Client: The target is a PRC-barrel domain-containing protein from Geodermatophilaceae, possibly a single domain of it: MTADFWNFRDFRPVSAGDIDLSGFEVMGRDGSIGVVDKATNKVSASYLVVDTGDWRPHHQVILPAFTVERMDSEGRVVFVDRTRKEIEDAPDVTRAEMRAARFKDRLSGYYHGLYDTGL

The starting design is a 94-residue minibinder: SKLEKVLRLARWMKRNPKANEKKLVKAAIAAFKFAYKREKEKRKSGELTEKEKKLFERMHRLLYRIYSHANNSKKVLKLAEKLEKVLKELIAEQ

Structure prediction before any mutation:
């Protein structure tokens, strides 16, 4: 059993791949996470890069696409089903790792623990 | 004034728990934005107390649950009642 965190959930009738998510606000379970800098929408390689400016200035986080529970294009909001602390505790991804796209295994391991325990 | 707008939205949801899911989601999103703007103002001014931080977190969790359960009027009603209570307490802390 391997949860595929790198694909968006089914948001019928709207597909996340058909919407430019840049600039959307990201809301977690307990508060704002930040603003989407960019989103990559490729099979098994989908994720958000989010600027966390208000609570971690000058920092970005990678959110695997599966963390997105819902999106609202009219309100320009993405809802993720994780807390600020859970996202903050995720393994740090360096700029070099972002450029090389070398982060999926570590983040998959981390988020697997969260979704398997129901938190 | 921003928290009063959130309170009005909470009361609307309490009175209209069977409203169309899209309308309830829209109301929850508006409440998120007003609440976020007020929280940001207090953080920027250095006036955000630990009690207020906990109240804002509780409010955000309730709003998240309302949008998640917007098609369940019994849950919307119960969550909106709790949201109103948290909002009254948060406004009293201003």
């Amino acid at each position: 059993m391997t949860a595929d965190f790198w694909n968006f959930r089914d948001f019928r009738p709207v597909s996340a791949g058909d919407i430019d998510l840049s600039g959307f606000e990201v809301m977690g379970r307990d508060g704002s996470i930040g603003v989407v800098d960019k989103a990559t929408n490729k099979v098994s390689a989908s994720y958000l890069v989010v600027d966390t400016g208000d609570w971690r200035p000058h920092h970005q986080v990678i959110l695997p696409a599966f963390t997105v529970e819902r999106m609202d294009s009219e309100g320009r909001v993405v809802f993720v089903d994780r807390t600020r602390k859970e996202i903050e505790d995720a393994p740090d991804v360096t700029r070099a790792e972002m450029r090389a796209a070398r982060f999926k295994d570590r983040l998959s391991g981390y988020y697997h623990g969260l979704y398997d325990t129901g938190l | 004034s921003k928290l009063e707008k959130v309170l009005r939205l909470a009361r609307w949801m309490k009175r209209n728990p069977k409203a169309n899911e899209k309308k309830l989601v829209k109301a929850a999103i508006a409440a998120f934005k007003f609440a976020y703007k007020r929280e940001k103002e207090k953080r920027k001014s250095g006036e955000l107390t630990e009690k207020e931080k906990k109240l804002f977190e509780r409010m955000h969790r309730l709003l998240y649950r309302i949008y998640s359960h917007a098609n369940n009027s019994k849950k919307v009603l119960k969550l909106a009642e709790k949201l109103e209570k948290v909002l009254k307490e948060l406004i009293a802390e201003q």

Where do they meet?

Consultant: The binder's second and third helices lie against target strands bearing Met27, Glu69, Arg70, Asp72 and Phe79, and loops bearing Arg29, Asp30 and Asp54. All structures and binding effects here are computed, with no experimental measurement behind them. Each mutant is compared with the parent sequence, the best design up to that point.

Client: Binder Ile29, in helix 2, rests on target Asp72 and Phe79. What does Ile29Ala do?

Consultant: The modelled interface deteriorates. Alanine touches target Val77 and Phe79 but loses Asp72, and probably fills this space too poorly. Ile29 stays.

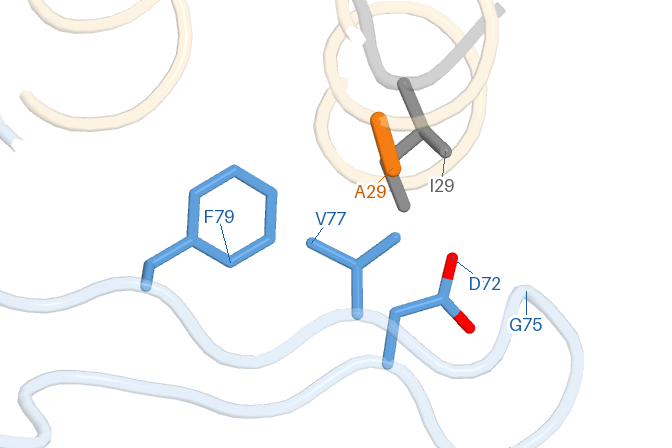
Ile29Ala beside target Asp72, Val77 and Phe79, with the old side chain gray, the new one orange and target residues blue. Throughout, dashed lines are the polar contacts of just the one model drawn; the description keeps to bonds found in a majority of the models.

Client: Binder Tyr64, in helix 3, lies against target Gly28, Arg29 and Phe79 through Asp81, hydrogen bonding to Glu69 and the Val80 and Asp81 backbone. What about Tyr64Phe?

Consultant: The predicted stability hardly changes, and tyrosine stays. The ring keeps its packing but loses the hydrogen bonds. Binder Tyr67 picks up a bond to target Glu69, which may compensate.

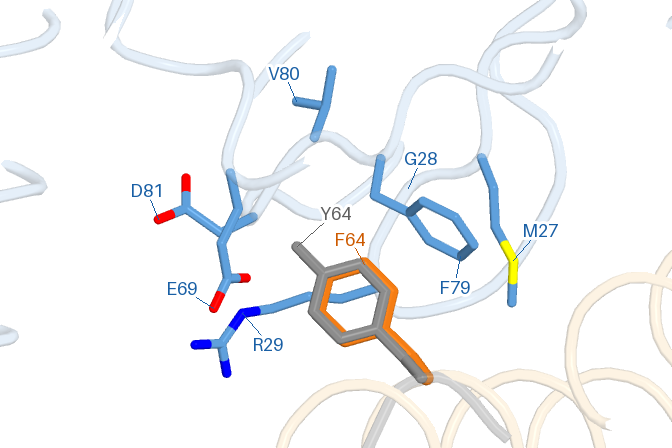
Tyr64Phe with target Gly28, Arg29, Glu69 and Phe79.

Client: Binder Arg65 has no lasting contact with the target. And Arg65Asp?

Consultant: This mutation is predicted to stabilize the complex and joins the parent sequence. Asp65 forms a salt bridge with target Arg29, so the likely gain comes from offering that arginine an opposite charge.

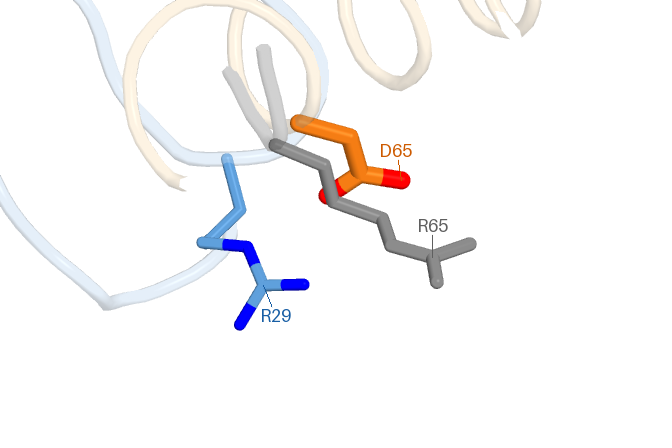
Arg65Asp with target Arg29.

Client: Binder Pro17 is in a loop with no regular target contact, and Glu57 in helix 3 grazes target Asp30. How about Pro17Leu with Glu57Arg?

Consultant: The pair is expected to hurt badly and is dropped. Arg57 leans on Asp30 without a salt bridge, and Leu17 stays off the target. Losing proline might disturb the loop, but the contacts don't explain the result.

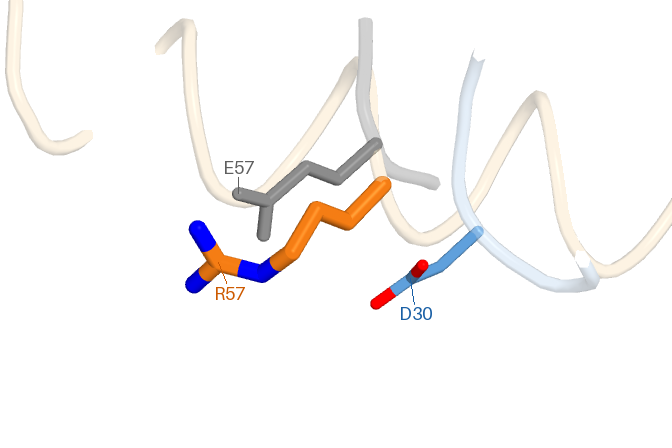
Glu57Arg with target Asp30.

Client: Binder Arg43 sits near the similarly charged target Arg84, while binder Arg61 forms a salt bridge with target Asp30. What of Arg43Gln with Arg61Met?

Consultant: Together they are predicted to destabilize the complex, so both arginines remain. Gln43 only brushes target Asp54, and Met61 touches Asp30 without pairing with its charge. The lost bridge is a plausible cause, though the mutations aren't separated.

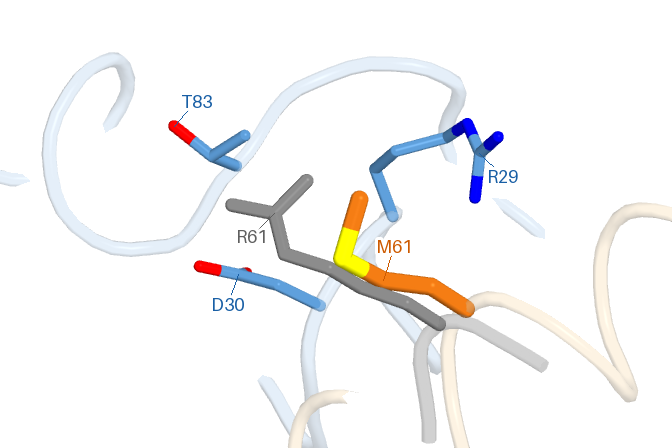
Arg61Met with target Arg29, Asp30 and Thr83.

Client: Binder Glu39 now just reaches target Arg84, and Glu57 just reaches Asp30. Suppose we combine Glu39Ala and Glu57Ile?

Consultant: The modelled interface deteriorates sharply, and neither is kept. Ala39 loses the target, while Ile57 still skims Asp30. Such small contact changes leave the size of the loss unexplained.

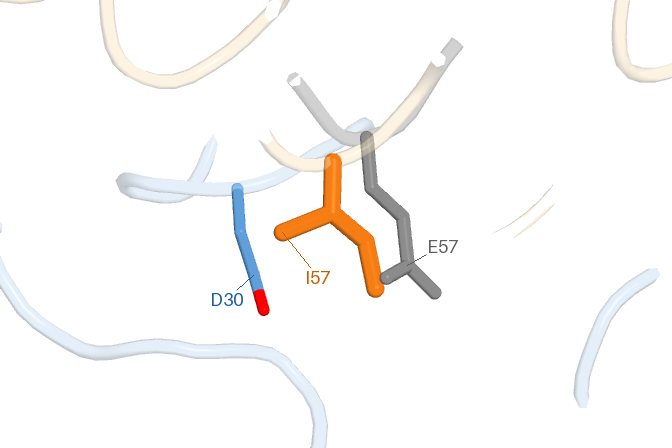
Glu57Ile with target Asp30.

Client: Binder Tyr64 retains its contacts and also touches target Met27. What does Tyr64Phe do with Asp65 present?

Consultant: Here it is expected to hurt, so tyrosine remains. Phenylalanine keeps most of the packing but loses Met27 and the hydrogen bonds. This time binder Tyr67 gains no bond to target Glu69, which may be why the missing hydroxyl matters.

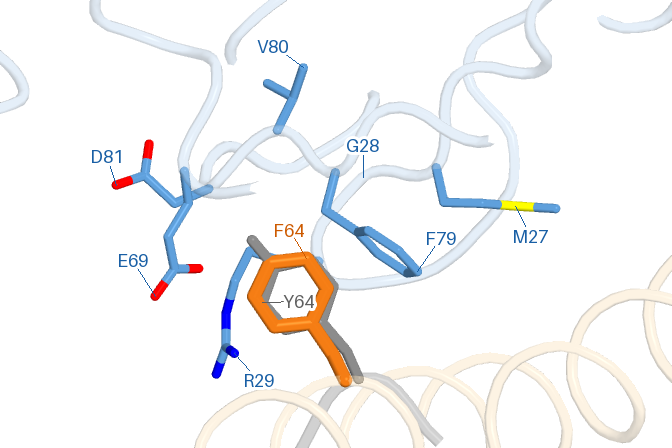
Tyr64Phe with target Met27, Glu69, Val80 and Asp81.

Client: What if binder Arg61, which pairs with target Asp30, undergoes Arg61Asp?

Consultant: That is predicted to destabilize the complex severely, and it is discarded. Asp61 makes a salt bridge and a backbone hydrogen bond with target Arg29, but gives up Asp30. Together with the methionine mutant, this suggests a positive charge belongs here.

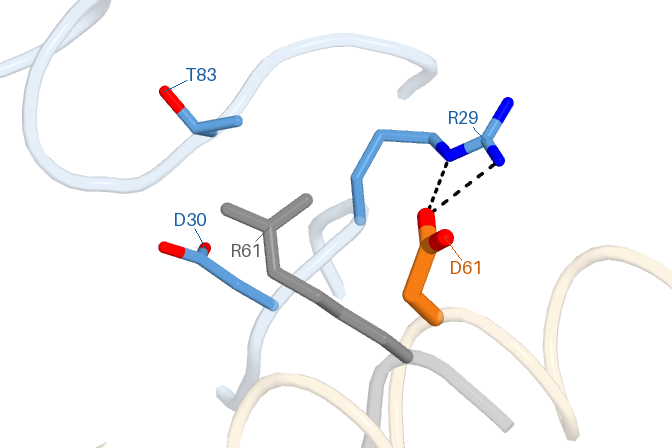
Arg61Asp with target Arg29 and Asp30.

Client: Binder Glu57 makes only glancing contact with target Asp30. How does Glu57Ala fare alone?

Consultant: The modelled interface is about as good as before, and the parent sequence stands. Alanine also skims Asp30, and binder Arg43 gains a salt bridge to target Asp54. Glutamate seems dispensable here, though other replacements need not be harmless.

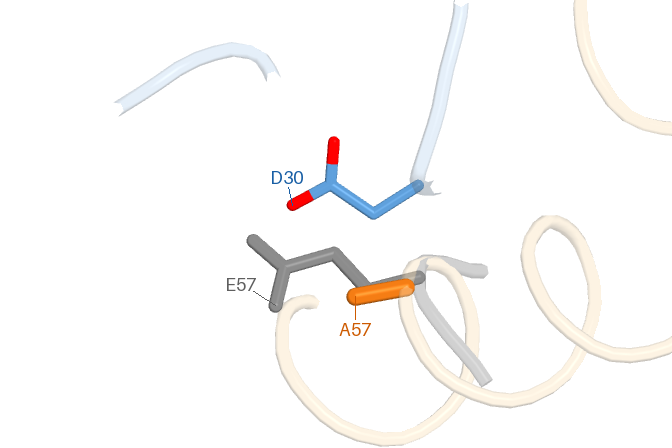
Glu57Ala with target Asp30.

Client: Binder Asp65 pairs with target Arg29. What happens with Asp65Met?

Consultant: It is expected to hurt, so Asp65 stays. Methionine finds no stable contact, which suggests that the earlier gain came from the salt bridge, beyond simply removing arginine.

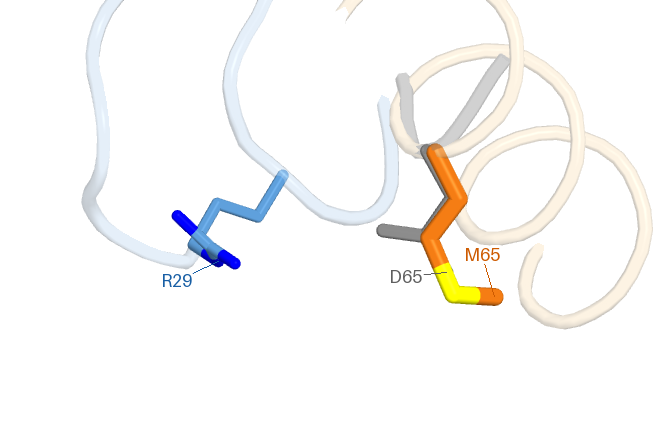
Asp65Met with target Arg29.

Client: Binder Tyr67, in helix 3, lies against target Arg70 and Phe79. And Tyr67His?

Consultant: The modelled interface improves, and His67 enters the parent sequence. It keeps both contacts and hydrogen bonds to Arg70 through side chain and backbone, while binder Ser68 bonds to target Glu69. The smaller ring, with its nitrogens, may suit this polar edge.

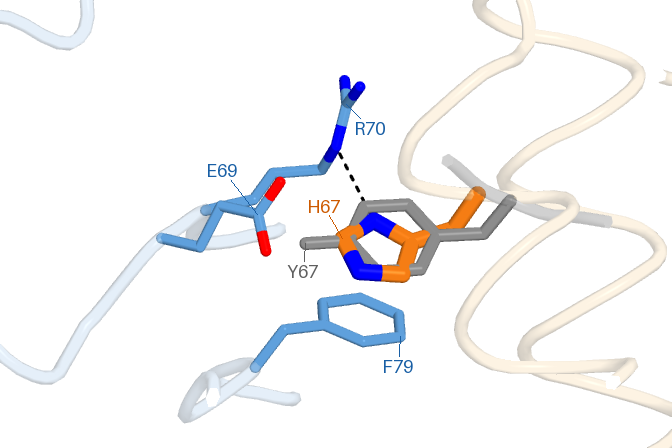
Tyr67His with target Glu69, Arg70 and Phe79.

Client: Binder Leu63 scarcely reaches target Met27. What does Leu63Phe give?

Consultant: It is expected neither to help nor to hurt, and leucine is retained. Phe63 settles against Met27, but binder Ile29 loses target Phe79 and binder Glu21 loses its salt bridge to target Arg70. Gains and losses may cancel.

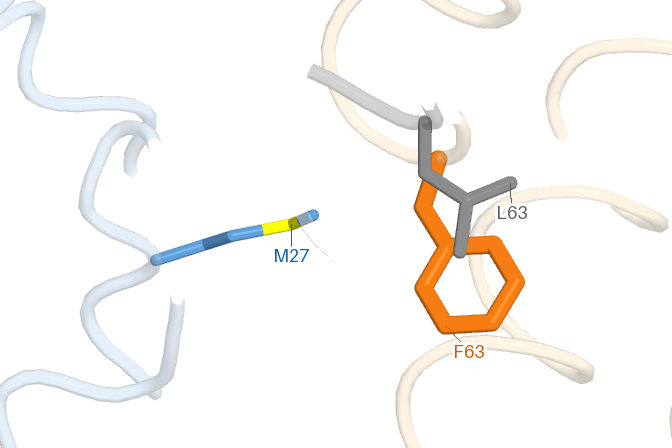
Leu63Phe with target Met27.

Client: Binder Tyr64 spans target Met27 to Arg29, Glu69, and Phe79 to Asp81. What about Tyr64Gly?

Consultant: The modelled interface deteriorates greatly, so Tyr64 stays. Glycine offers only a backbone hydrogen bond to target Arg70. Removing the ring presumably empties the center of the interface, and glycine may also loosen the helix.

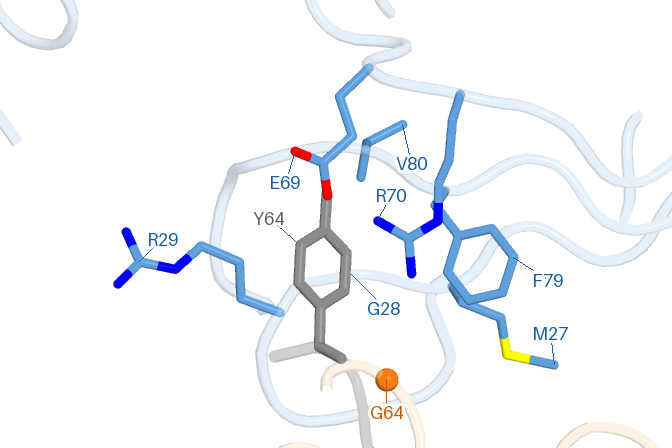
Tyr64Gly with target Gly28, Arg29, Arg70 and Phe79.

Client: Binder Glu57 lies against target Asp30, acid beside acid, and Leu63 grazes target Met27. How do Glu57Ser and Leu63Arg do together?

Consultant: They are predicted to destabilize the complex heavily and are rejected. The binder has no reliable placement, so new contacts can't be read. Since alanine is tolerated at 57, I suspect the charge near nonpolar Met27, but neither mutation is isolated.

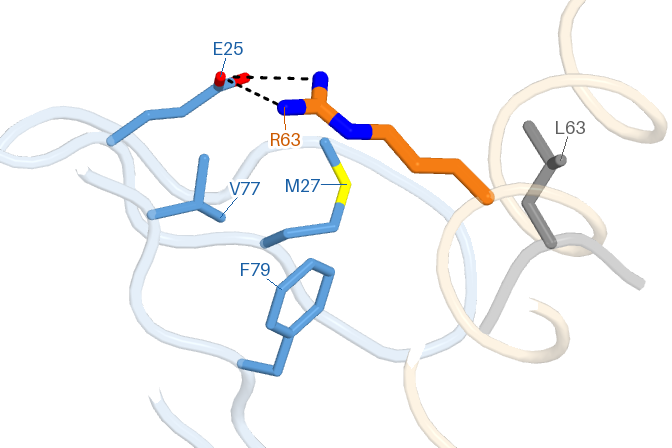
Leu63Arg with target Glu25, Met27, Val77 and Phe79.

Client: Binder Val25, in helix 2, rests against target Arg70. What of Val25Asp?

Consultant: Expect it to hurt a great deal, so it isn't adopted. Asp25 does form a salt bridge with Arg70, but binder His67 loses its backbone bond to that arginine, and binder Ser68 its bond to target Glu69. The bridge may not repay that disruption and the cost of partly burying a charge.

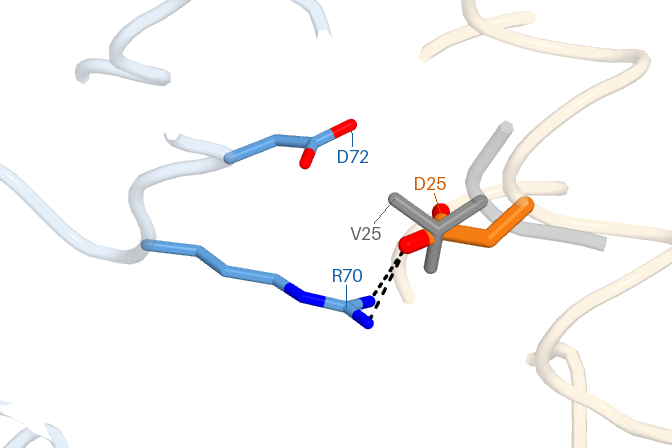
Val25Asp with target Arg70 and Asp72.

Client: Binder Val25 touches target Arg70, and binder Phe32 touches target Met27 and Ser32. What about Val25Gln with Phe32Leu?

Consultant: The pair is predicted to stabilize the complex, and both join the parent sequence. Gln25 brushes target Asp72, and Leu32 rests on target Phe79. Binder His60 gains contact with Met27 and a hydrogen bond to the target Gly28 backbone, although binder Glu21 loses its bridge to Arg70. The helices may seat better, but neither mutation can be credited alone.

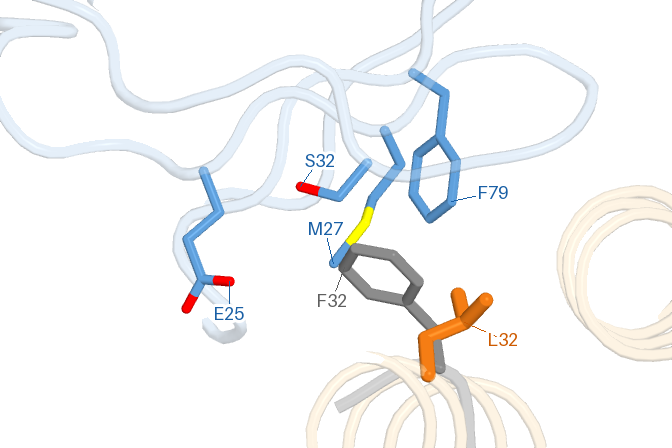
Phe32Leu with target Met27, Ser32 and Phe79.

Client: Binder His67 now hydrogen bonds to target Arg70 and Asp72 and touches Phe79. What does the reversal, His67Tyr, do?

Consultant: The modelled interface is essentially level, and histidine stays. Tyrosine contacts the same residues and keeps a bond to Asp72. Histidine's earlier advantage therefore seems to depend on its surroundings.

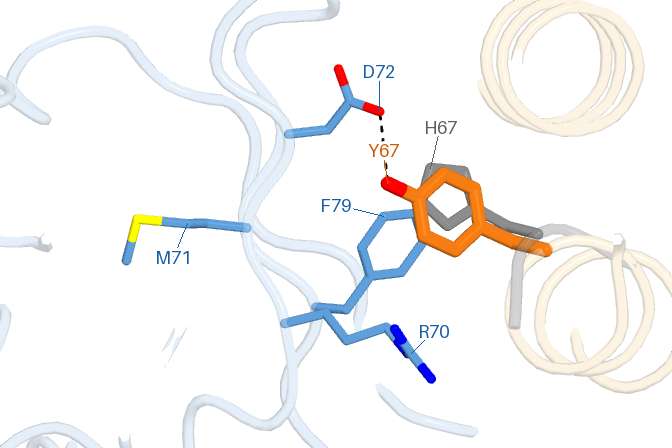
His67Tyr with target Arg70, Asp72 and Phe79.

Client: Binder Lys40 lies against target Asp54, and Tyr64 keeps its network around target Glu69 and Phe79. And Lys40Tyr with Tyr64Pro?

Consultant: The combination is expected to hurt severely and is set aside. No trustworthy bound arrangement emerges. Proline removes the ring and probably distorts helix 3, while the part played by Lys40Tyr is unknown.

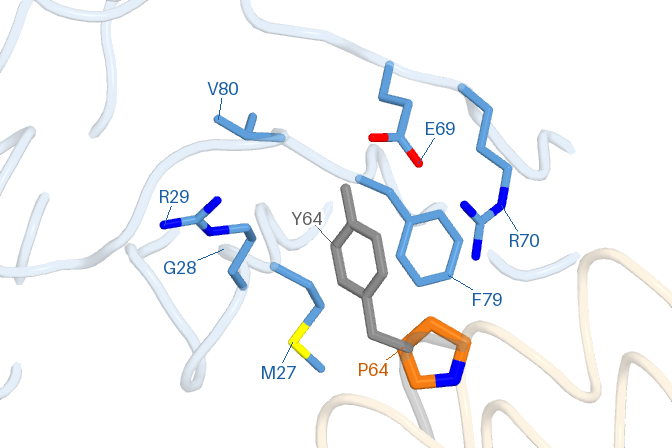
Tyr64Pro with target Gly28, Arg29, Glu69 and Phe79.

Client: Binder Glu39 currently forms a salt bridge with target Arg84. What happens with Glu39Arg?

Consultant: The predicted stability stays about the same, and glutamate is retained. Arg39 sits near the positive Arg84 but hydrogen bonds to the target Asp30 backbone, perhaps offsetting the lost bridge.

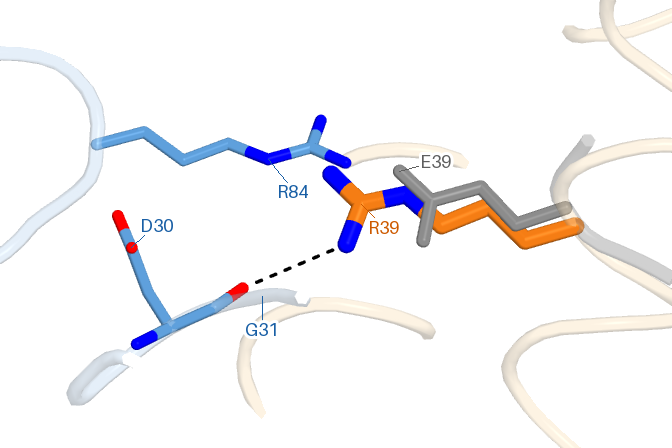
Glu39Arg with target Asp30, Gly31 and Arg84.

Client: Which design comes out best overall?

Consultant: The one carrying Val25Gln, Phe32Leu, Arg65Asp and Tyr67His. Its modelled interface is confidently placed and greatly improved over the start: SKLEKVLRLARWMKRNPKANEKKLQKAAIAALKFAYKREKEKRKSGELTEKEKKLFERMHRLLYDIHSHANNSKKVLKLAEKLEKVLKELIAEQ

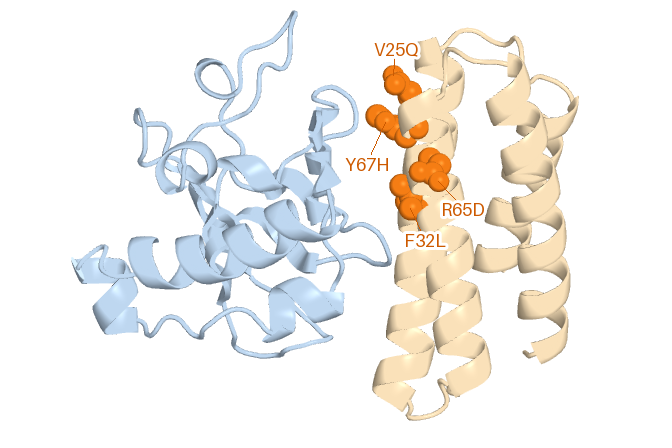
The final complex, with the target pale blue, the binder pale orange and side chains that differ from the start as orange spheres.

Client: So what does this target want from a binder?

Consultant: The predictions favor a central tyrosine at binder position 64, its ring between the target's Gly28 loop and Phe79, with hydrogen bonds to Glu69 and the nearby backbone. Around target Phe79 they favor nonpolar bulk, supplied by binder Ile29 and Leu32, the latter supported only alongside Gln25. Binder position 67 suits a ring that can hydrogen bond, with histidine and tyrosine about equal in the final setting. The target's Arg29 and Asp30 call for complementary charges: aspartate at binder position 65 and arginine at 61.

The predictions argue against shrinking binder positions 29 or 64, and against an acid at 25 or 61, even when it makes a new salt bridge. Proline at 64 and arginine at 63 are also suspect, though each appears only in a double mutant. Binder positions 39, 57 and 63 each tolerate a single substitution, without any predicted gain.